Side-chain choices in a minibinder against a DUF928 protein

How does a small helical protein grip a surface made mostly of loops? This site, on a DUF928 domain-containing protein from Sphingomonadales, mixes aromatic rings, charged side chains and exposed backbone, so a binder must cover nonpolar surface without stranding polar groups. All structures and effects on binding described here are computed, not measured.

Target sequence: MFLVLGAMSFAAAPATACSMASGYKVPTNLELAIKGETIIIGEVIGERTGSNEWNHAVLVRPLTLLKGETLPDQVEIAGAAVAPPQVPVTLSAPGELRAPNPDAMSGYCVRYHFTKGGKLLLFLARDEQSQLVPFRSAFSRDSEDVADEDALWVKAVREYAAISLLPPEDQRRAIKSRIAALQAAGDSDSLAIARDLTIELSGKRRPPFD

Starting binder, 74 residues: SIAQFLKHLLKHIKFSFKKKDADEIIKDIKEAMKGNKEEQIKKLEEVIEKHKDIEKADELEAVIRYFIMKLEKQ

The two are predicted to dock like this:
Amino acid sequence: MFLVLGAMSFAAAPATACSMASGYKVPTNLELAIKGETIIIGEVIGERTGSNEWNHAVLVRPLTLLKGETLPDQVEIAGAAVAPPQVPVTLSAPGELRAPNPDAMSGYCVRYHFTKGGKLLLFLARDEQSQLVPFRSAFSRDSEDVADEDALWVKAVREYAAISLLPPEDQRRAIKSRIAALQAAGDSDSLAIARDLTIELSGKRRPPFD
Amino acid sequence: SIAQFLKHLLKHIKFSFKKKDADEIIKDIKEAMKGNKEEQIKKLEEVIEKHKDIEKADELEAVIRYFIMKLEKQ
Repeated sequence: MFLVLGAMSFAAAPATACSMASGYKVPTNLELAIKGETIIIGEVIGERTGSNEWNHAVLVRPLTLLKGETLPDQVEIAGAAVAPPQVPVTLSAPGELRAPNPDAMSGYCVRYHFTKGGKLLLFLARDEQSQLVPFRSAFSRDSEDVADEDALWVKAVREYAAISLLPPEDQRRAIKSRIAALQAAGDSDSLAIARDLTIELSGKRRPPFD
Repeated sequence: SIAQFLKHLLKHIKFSFKKKDADEIIKDIKEAMKGNKEEQIKKLEEVIEKHKDIEKADELEAVIRYFIMKLEKQ
């Protein structure tokens, strides 16, 4: 067998060089919305226990369709767990639009612990069997808690979902238009979303970890 | 604990990468964890290099380097 030496090209050393050694880029909010063929709010209803820990999944009942044509009947988050009642789970901060739930930074690389009855915003993409499953990516906002349909994260994702449906060449103009409208609306949620869209327009990316 | 971090790294790999790649990576990481901390880190870097051509190799490197950072802080 011949050893093929592949060279992995890394970007020039930016201000975040220690966190960019791998070349991995945490998905932006727009990239998550694009990846999500279907986007939902769902309720954690329990877990499926398997014959070993590798077969566990968290069971989610979809409640609200934010993007896509059809609300799925059920969704599973593979390899995750429902925390027992005595184990505290850090919920996503209601005002946060950039950093993932801290659970994704506490050793699991993705959000791992969920609370029964909790509501999540999930980005669903097709797996190899063409089944809609939650998209999971290291250090990303792929599985954040939302209190209800009025949560800031839900409002932000509705904006990104709408933008994601446009041809790529139209998306920057749409972002600029939404920023202006949200600034004119002037309420605190609109202003927070406008700031997040401004960051999206700038191309600045969150490093994977410090 | 490091044991818990390792379990979750392996779960992430199992559920985020294609089965053929994940099975081999998990095997290699388990072998790398033998020995003292310095040997573990060296072997984990070898796992990154060995699997540099798979789909999502950049994400694999990121999660392994995050784990190495946790080992170093232990």

Each trial makes substitutions in the best design so far and is compared with it. Only those that come out ahead are carried forward.

Trial 1. What does K18H + D58I do? The binder's Lys18, in a loop, grazes target Glu128, and its Asp58, in helix 4, rests against target Tyr24.

Result: The pair is predicted to be deleterious. His18 hydrogen-bonds to target Glu128 and Ile58 meets target Gly23 and Tyr24, while binder Lys11 leaves target Trp54. These contacts do not clearly explain the decline.

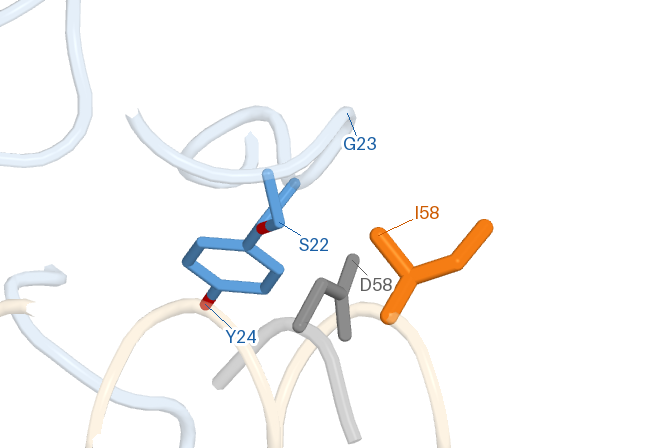
D58I beside target Ser22, Gly23 and Tyr24, with the old side chain gray, the new one orange and the target's residues blue. Here and below, any dashes link polar atoms that lie close in one sampled model; a bond that most other predictions lack is treated as absent in the text.

Trial 2. How does H8F + F15I fare in helix 1? The binder's His8 hydrogen-bonds to target Tyr108 and touches Tyr112, while its Phe15 covers target Trp54, Ala78 and Gly79.

Result: It underperforms in silico. Phe8 lies against target Gly107 and Tyr108 without the hydrogen bond, and Ile15 hardly reaches the target. Losing either the polar group at 8 or the broad ring at 15 could be responsible.

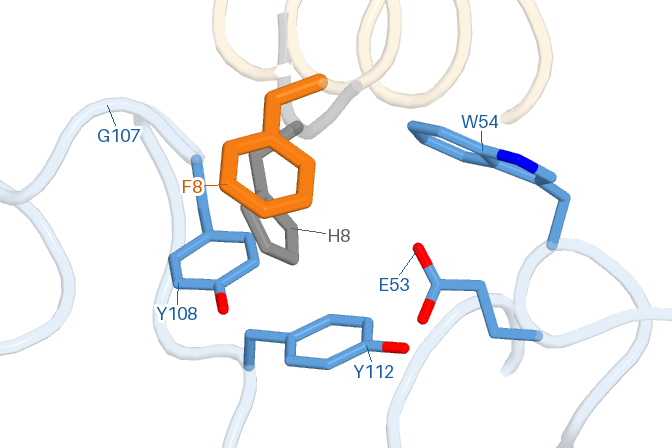
H8F with target Trp54, Gly107, Tyr108 and Tyr112.

Trial 3. What about H8Y alone, replacing the same histidine beside target Tyr108 and Tyr112?

Result: H8Y is predicted to be beneficial and is kept. Tyr8 gives up the hydrogen bond but touches both target tyrosines and also His113, while binder Lys11 trades its bond to target Tyr112 for one to the Gly79 backbone. A larger ring with a polar tip plausibly suits this aromatic patch.

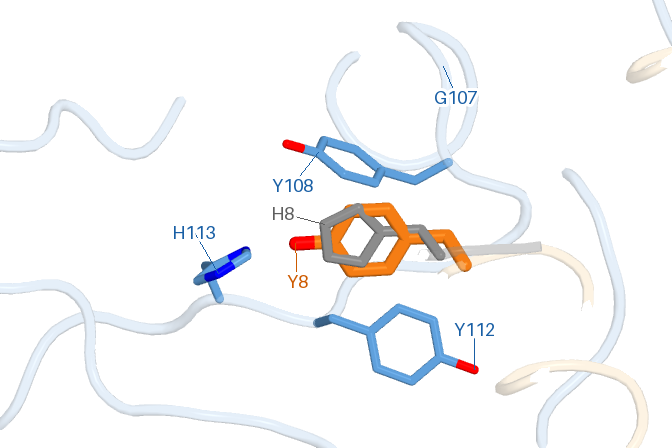
H8Y with target Gly107, Tyr108, Tyr112 and His113.

Trial 4. What follows from K7D + E59P? Binder Lys7, in helix 1, forms a salt bridge with target Glu53. Binder Glu59, in helix 4, touches target Tyr24 and hydrogen-bonds to the Ala138 backbone.

Result: The variant comes out far behind in the prediction, and no reliable bound arrangement emerges. Aspartate would face a like charge, and proline, lacking a backbone NH, could distort the helix. Either might be enough.

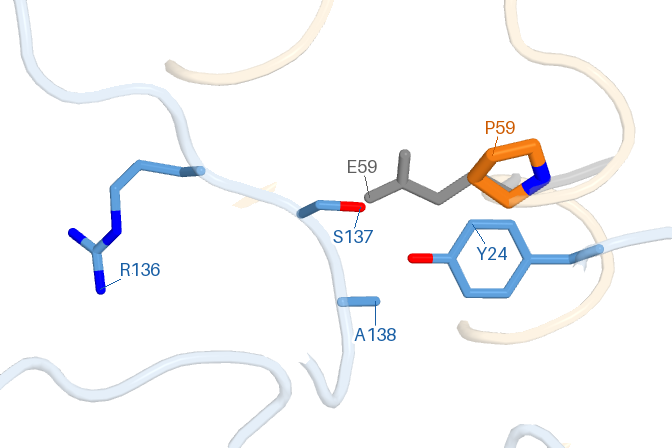
E59P laid onto the earlier design's pose, near target Tyr24, Arg136, Ser137 and Ala138.

Trial 5. How does helix 4 take D58V + Y66N? Binder Asp58 touches target Gly23 and Tyr24. Binder Tyr66 hydrogen-bonds to the backbone of target Met105 and nestles among Met105, Gly107, Phe139 and Phe209.

Result: This pair is predicted to impair binding severely. The binder's placement becomes uncertain. Asparagine is probably too short and polar to fill the tyrosine's hydrophobic niche, though valine, a poor helix former, may contribute.

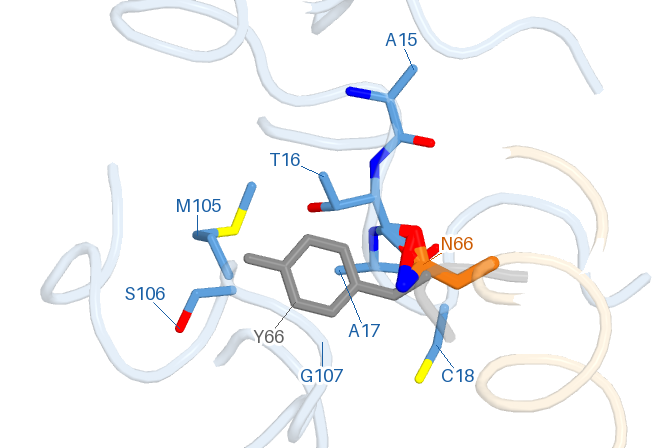
Y66N with target residues including Cys18, Met105, Ser106 and Gly107.

Trial 6. What is the effect of H12Y + S16A in helix 1? Binder His12 sits against target Cys109 and Ala138, and binder Ser16 only brushes target Arg136.

Result: The pair is expected to help, and both substitutions are carried forward. Tyr12 spans target Tyr108, Cys109 and Val110, while Ala16 has no lasting contact. Binder Leu9 gains a backbone-to-backbone hydrogen bond with target Gly107, although binder Lys7 loses its salt bridge. Tyrosine may seat the helix better on this loop and alanine may stabilize the helix, but their shares cannot be separated.

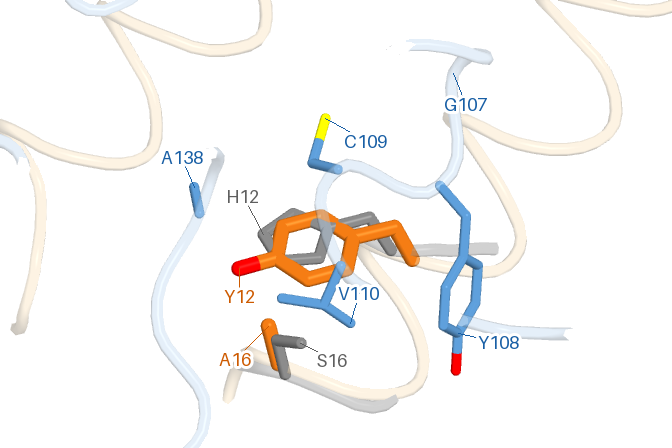
H12Y + S16A, with the old binder laid onto the new pose, near target Tyr108, Cys109, Val110 and Ala138.

Trial 7. What happens with F5L? Binder Phe5, early in helix 1, lies over target Ser106 and Gly107.

Result: F5L is expected to hurt badly. Leu5 scarcely reaches those residues, and the backbone bond between binder Leu9 and target Gly107 disappears. New polar contacts elsewhere do not compensate. A flat ring probably covers this stretch of small residues better than a branched chain does.

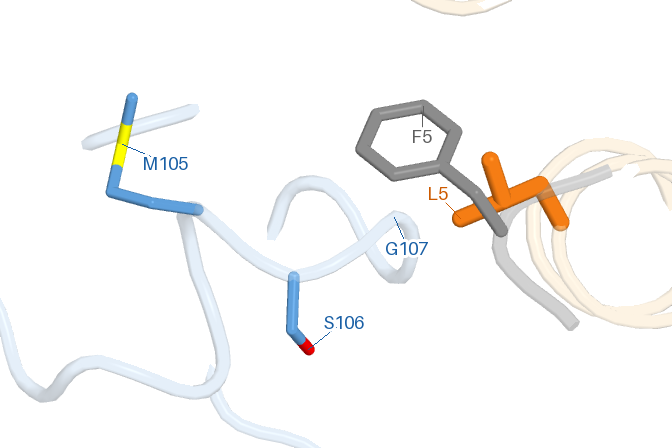
F5L with target Met105, Ser106 and Gly107.

Trial 8. Where does E61K + M69W land? In helix 4, binder Glu61 touches target Ser22, and binder Met69 touches target Phe209 and Asp210.

Result: It underperforms by a wide margin in silico, leaving no trustworthy picture of the complex. Rigid, bulky tryptophan may not fit where flexible methionine does, or the charge reversal may be at fault.

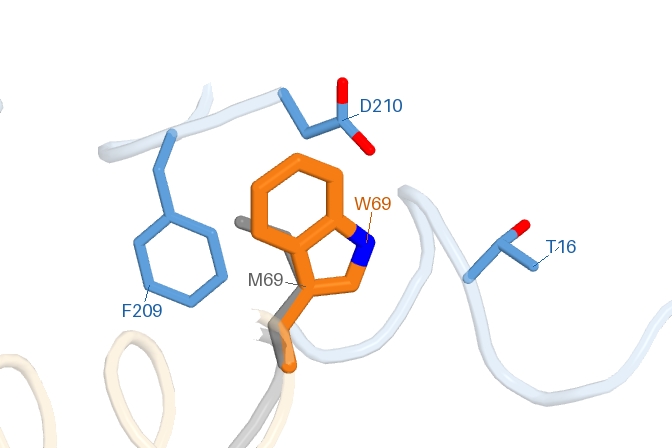
M69W laid onto the earlier design's pose, near target Thr16, Phe209 and Asp210.

Trial 9. What does K14F + A62F bring? Binder Lys14, in helix 1, skims target Trp54, and binder Ala62, in helix 4, rests on target Tyr24.

Result: The prediction puts this variant behind. Phe14 packs against target Trp54, and Phe62 reaches target Ser22, Tyr24, Phe139 and Pro208. However, binder Val63 loses target Phe139 and binder Phe15 loses target Tyr108, so the added rings may displace existing packing.

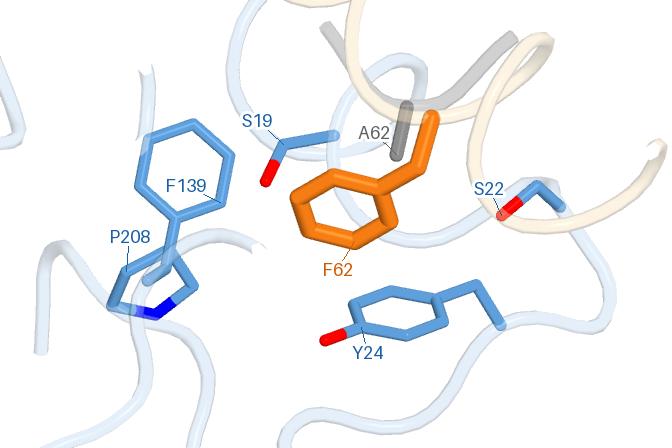
A62F with target Ser22, Tyr24, Phe139 and Pro208.

Trial 10. How does F5L + K14Y compare with the best design so far? Binder Phe5 covers target Ser106 and Gly107, while binder Lys14 has only a glancing contact with target Trp54.

Result: The combination is predicted to be deleterious. Leu5 shifts to target Tyr108, the backbone bond to target Gly107 is lost again, and Tyr14 settles against target Trp54. The setback is smaller than with F5L alone, which suggests that a ring at 14 recovers part of the loss.

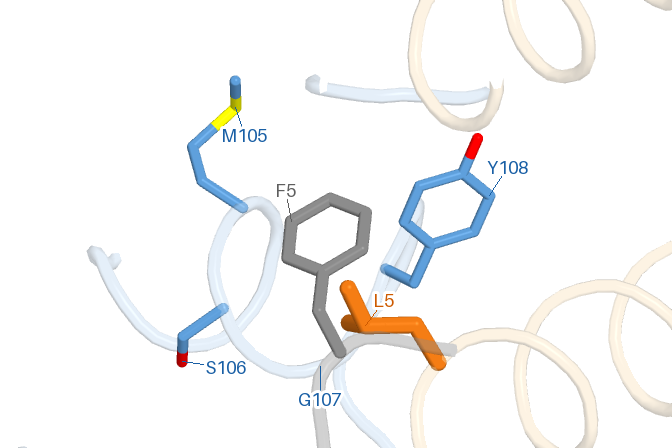
F5L with target Met105, Ser106, Gly107 and Tyr108.

Trial 11. What comes of K14H + V63I? Binder Lys14 still skims target Trp54, and binder Val63, in helix 4, contacts target Cys109 and Phe139.

Result: This design outperforms its parent in silico, and both substitutions stay. His14 and binder Phe15 now lie against target Trp54, and Ile63 keeps valine's partners. Binder Lys11 hydrogen-bonds to target Tyr112, and binder Tyr12 to the target's Ala138 backbone. A compact ring at 14 and one more carbon at 63 may each improve the fit, but neither is tested alone.

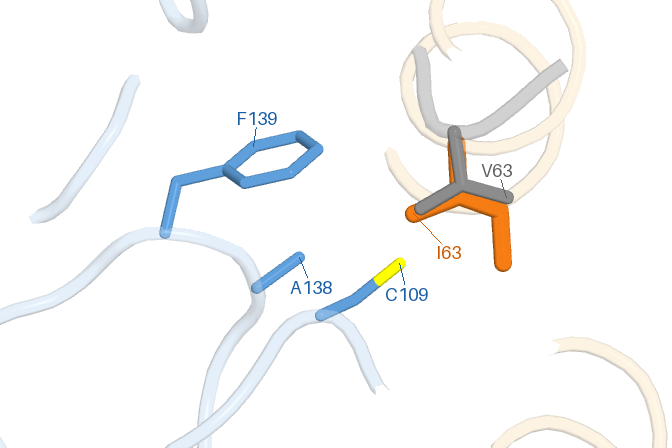
V63I with target Cys109, Ala138 and Phe139.

Trial 12. What does I63Y do where binder Ile63 meets target Cys109 and Phe139?

Result: I63Y is predicted to be strongly deleterious, and the binder can no longer be placed with confidence. A space that accepts valine and isoleucine is probably too tight or too nonpolar for tyrosine.

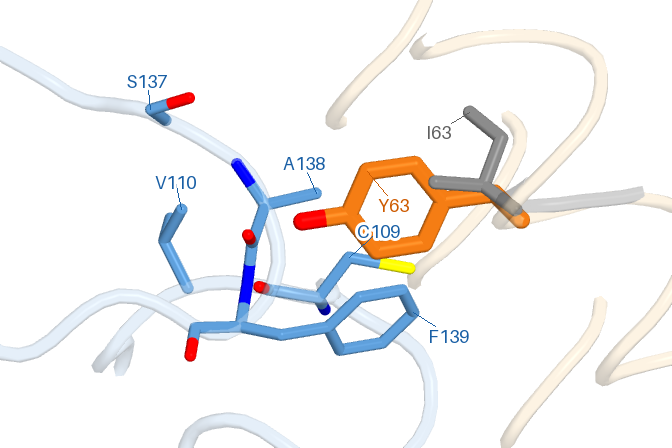
I63Y laid onto the earlier design's pose, near target Cys109, Val110, Ala138 and Phe139.

Trial 13. How does Y12S fare? Binder Tyr12 lies along target Tyr108, Cys109 and Val110 and hydrogen-bonds to the Ala138 backbone.

Result: It falls far behind in the prediction. Ser12 touches target Tyr108 and bonds to its backbone but loses the other partners, and binder Ile63 leaves target Phe139. Tyrosine seems to bridge two target loops across a distance that serine cannot span.

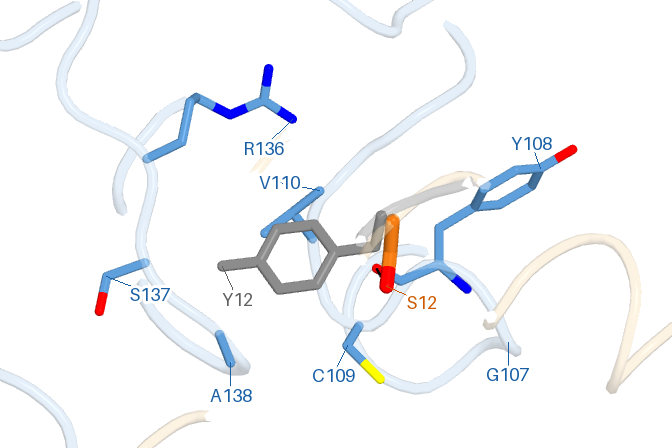
Y12S with target Tyr108, Cys109, Val110 and Ala138.

Trial 14. What about K11H + K73N? Binder Lys11, in helix 1, touches target Tyr108 and hydrogen-bonds to Tyr112. Binder Lys73, in helix 4, just reaches target Asp210.

Result: Together they are expected to hurt. His11 contacts target Trp54, Gly79 and Tyr112 without that hydrogen bond, and Asn73 has no stable partner. Losing lysine's long reach at 11 may matter, as may removing a positive charge near target Asp210.

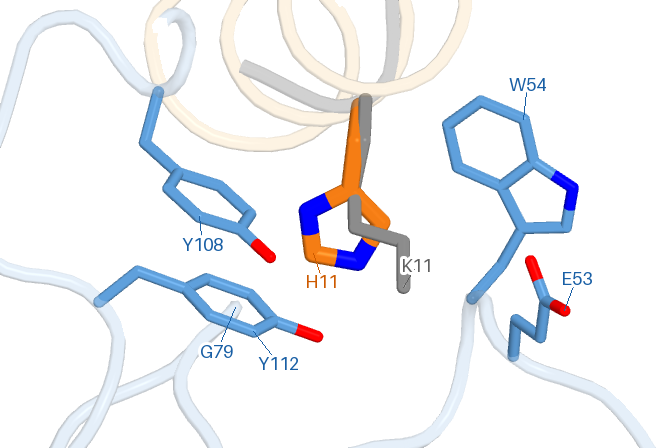
K11H with target Trp54, Gly79, Tyr108 and Tyr112.

Trial 15. What is the effect of L10A? Binder Leu10, in helix 1, makes only marginal contact with target Trp54.

Result: L10A is predicted to impair binding greatly. Ala10 grazes the same residue, so direct contact does not explain the loss. Binder Tyr8 and Lys11 lose target Tyr112, and binder Phe15 loses target Trp54, hinting that leucine helps position helix 1.

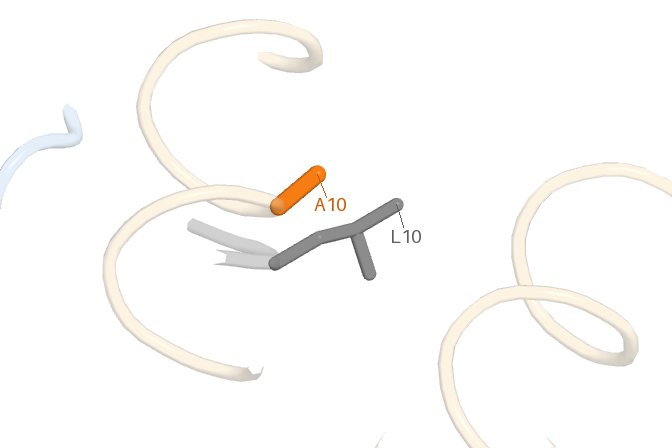
L10A, with no target residue close enough to be drawn.

The best design overall comes from trial 11 and carries H8Y + H12Y + K14H + S16A + V63I. It comes out far ahead of the start in the prediction, with a confidently modelled interface.

Final sequence: SIAQFLKYLLKYIHFAFKKKDADEIIKDIKEAMKGNKEEQIKKLEEVIEKHKDIEKADELEAIIRYFIMKLEKQ

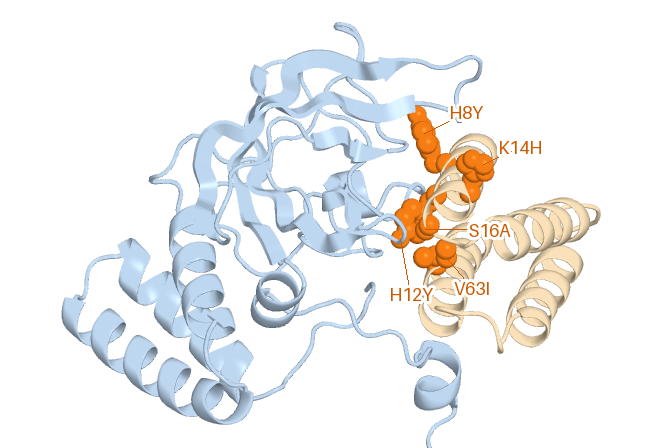
The final complex, with the target pale blue, the binder pale orange and the side chains that differ from the start as orange spheres.

On binder helix 1, the predictions favor rings: phenylalanine at 5 over target Ser106 and Gly107, tyrosine at 8 against target Tyr108 and Tyr112, and tyrosine at 12 linking the target's Cys109 and Ala138 loops. They also favor keeping binder Leu10 despite its scant contact. With less certainty, since the evidence comes from paired substitutions, they favor binder His14 and Phe15 beside target Trp54, and lysines at 7 and 11 for target Glu53 and Tyr112.

On helix 4, they favor a medium-sized aliphatic residue at 63 against target Cys109 and Phe139, and paired trials support retaining binder Asp58, Glu59, Glu61, Ala62, Tyr66 and Met69. The clearest things to avoid are smaller side chains at 5, 10 and 12 and a bulky ring at 63. Proline within the helix, charge reversals at 7 or 61, and extra bulk at 62 or 69 are also suspect.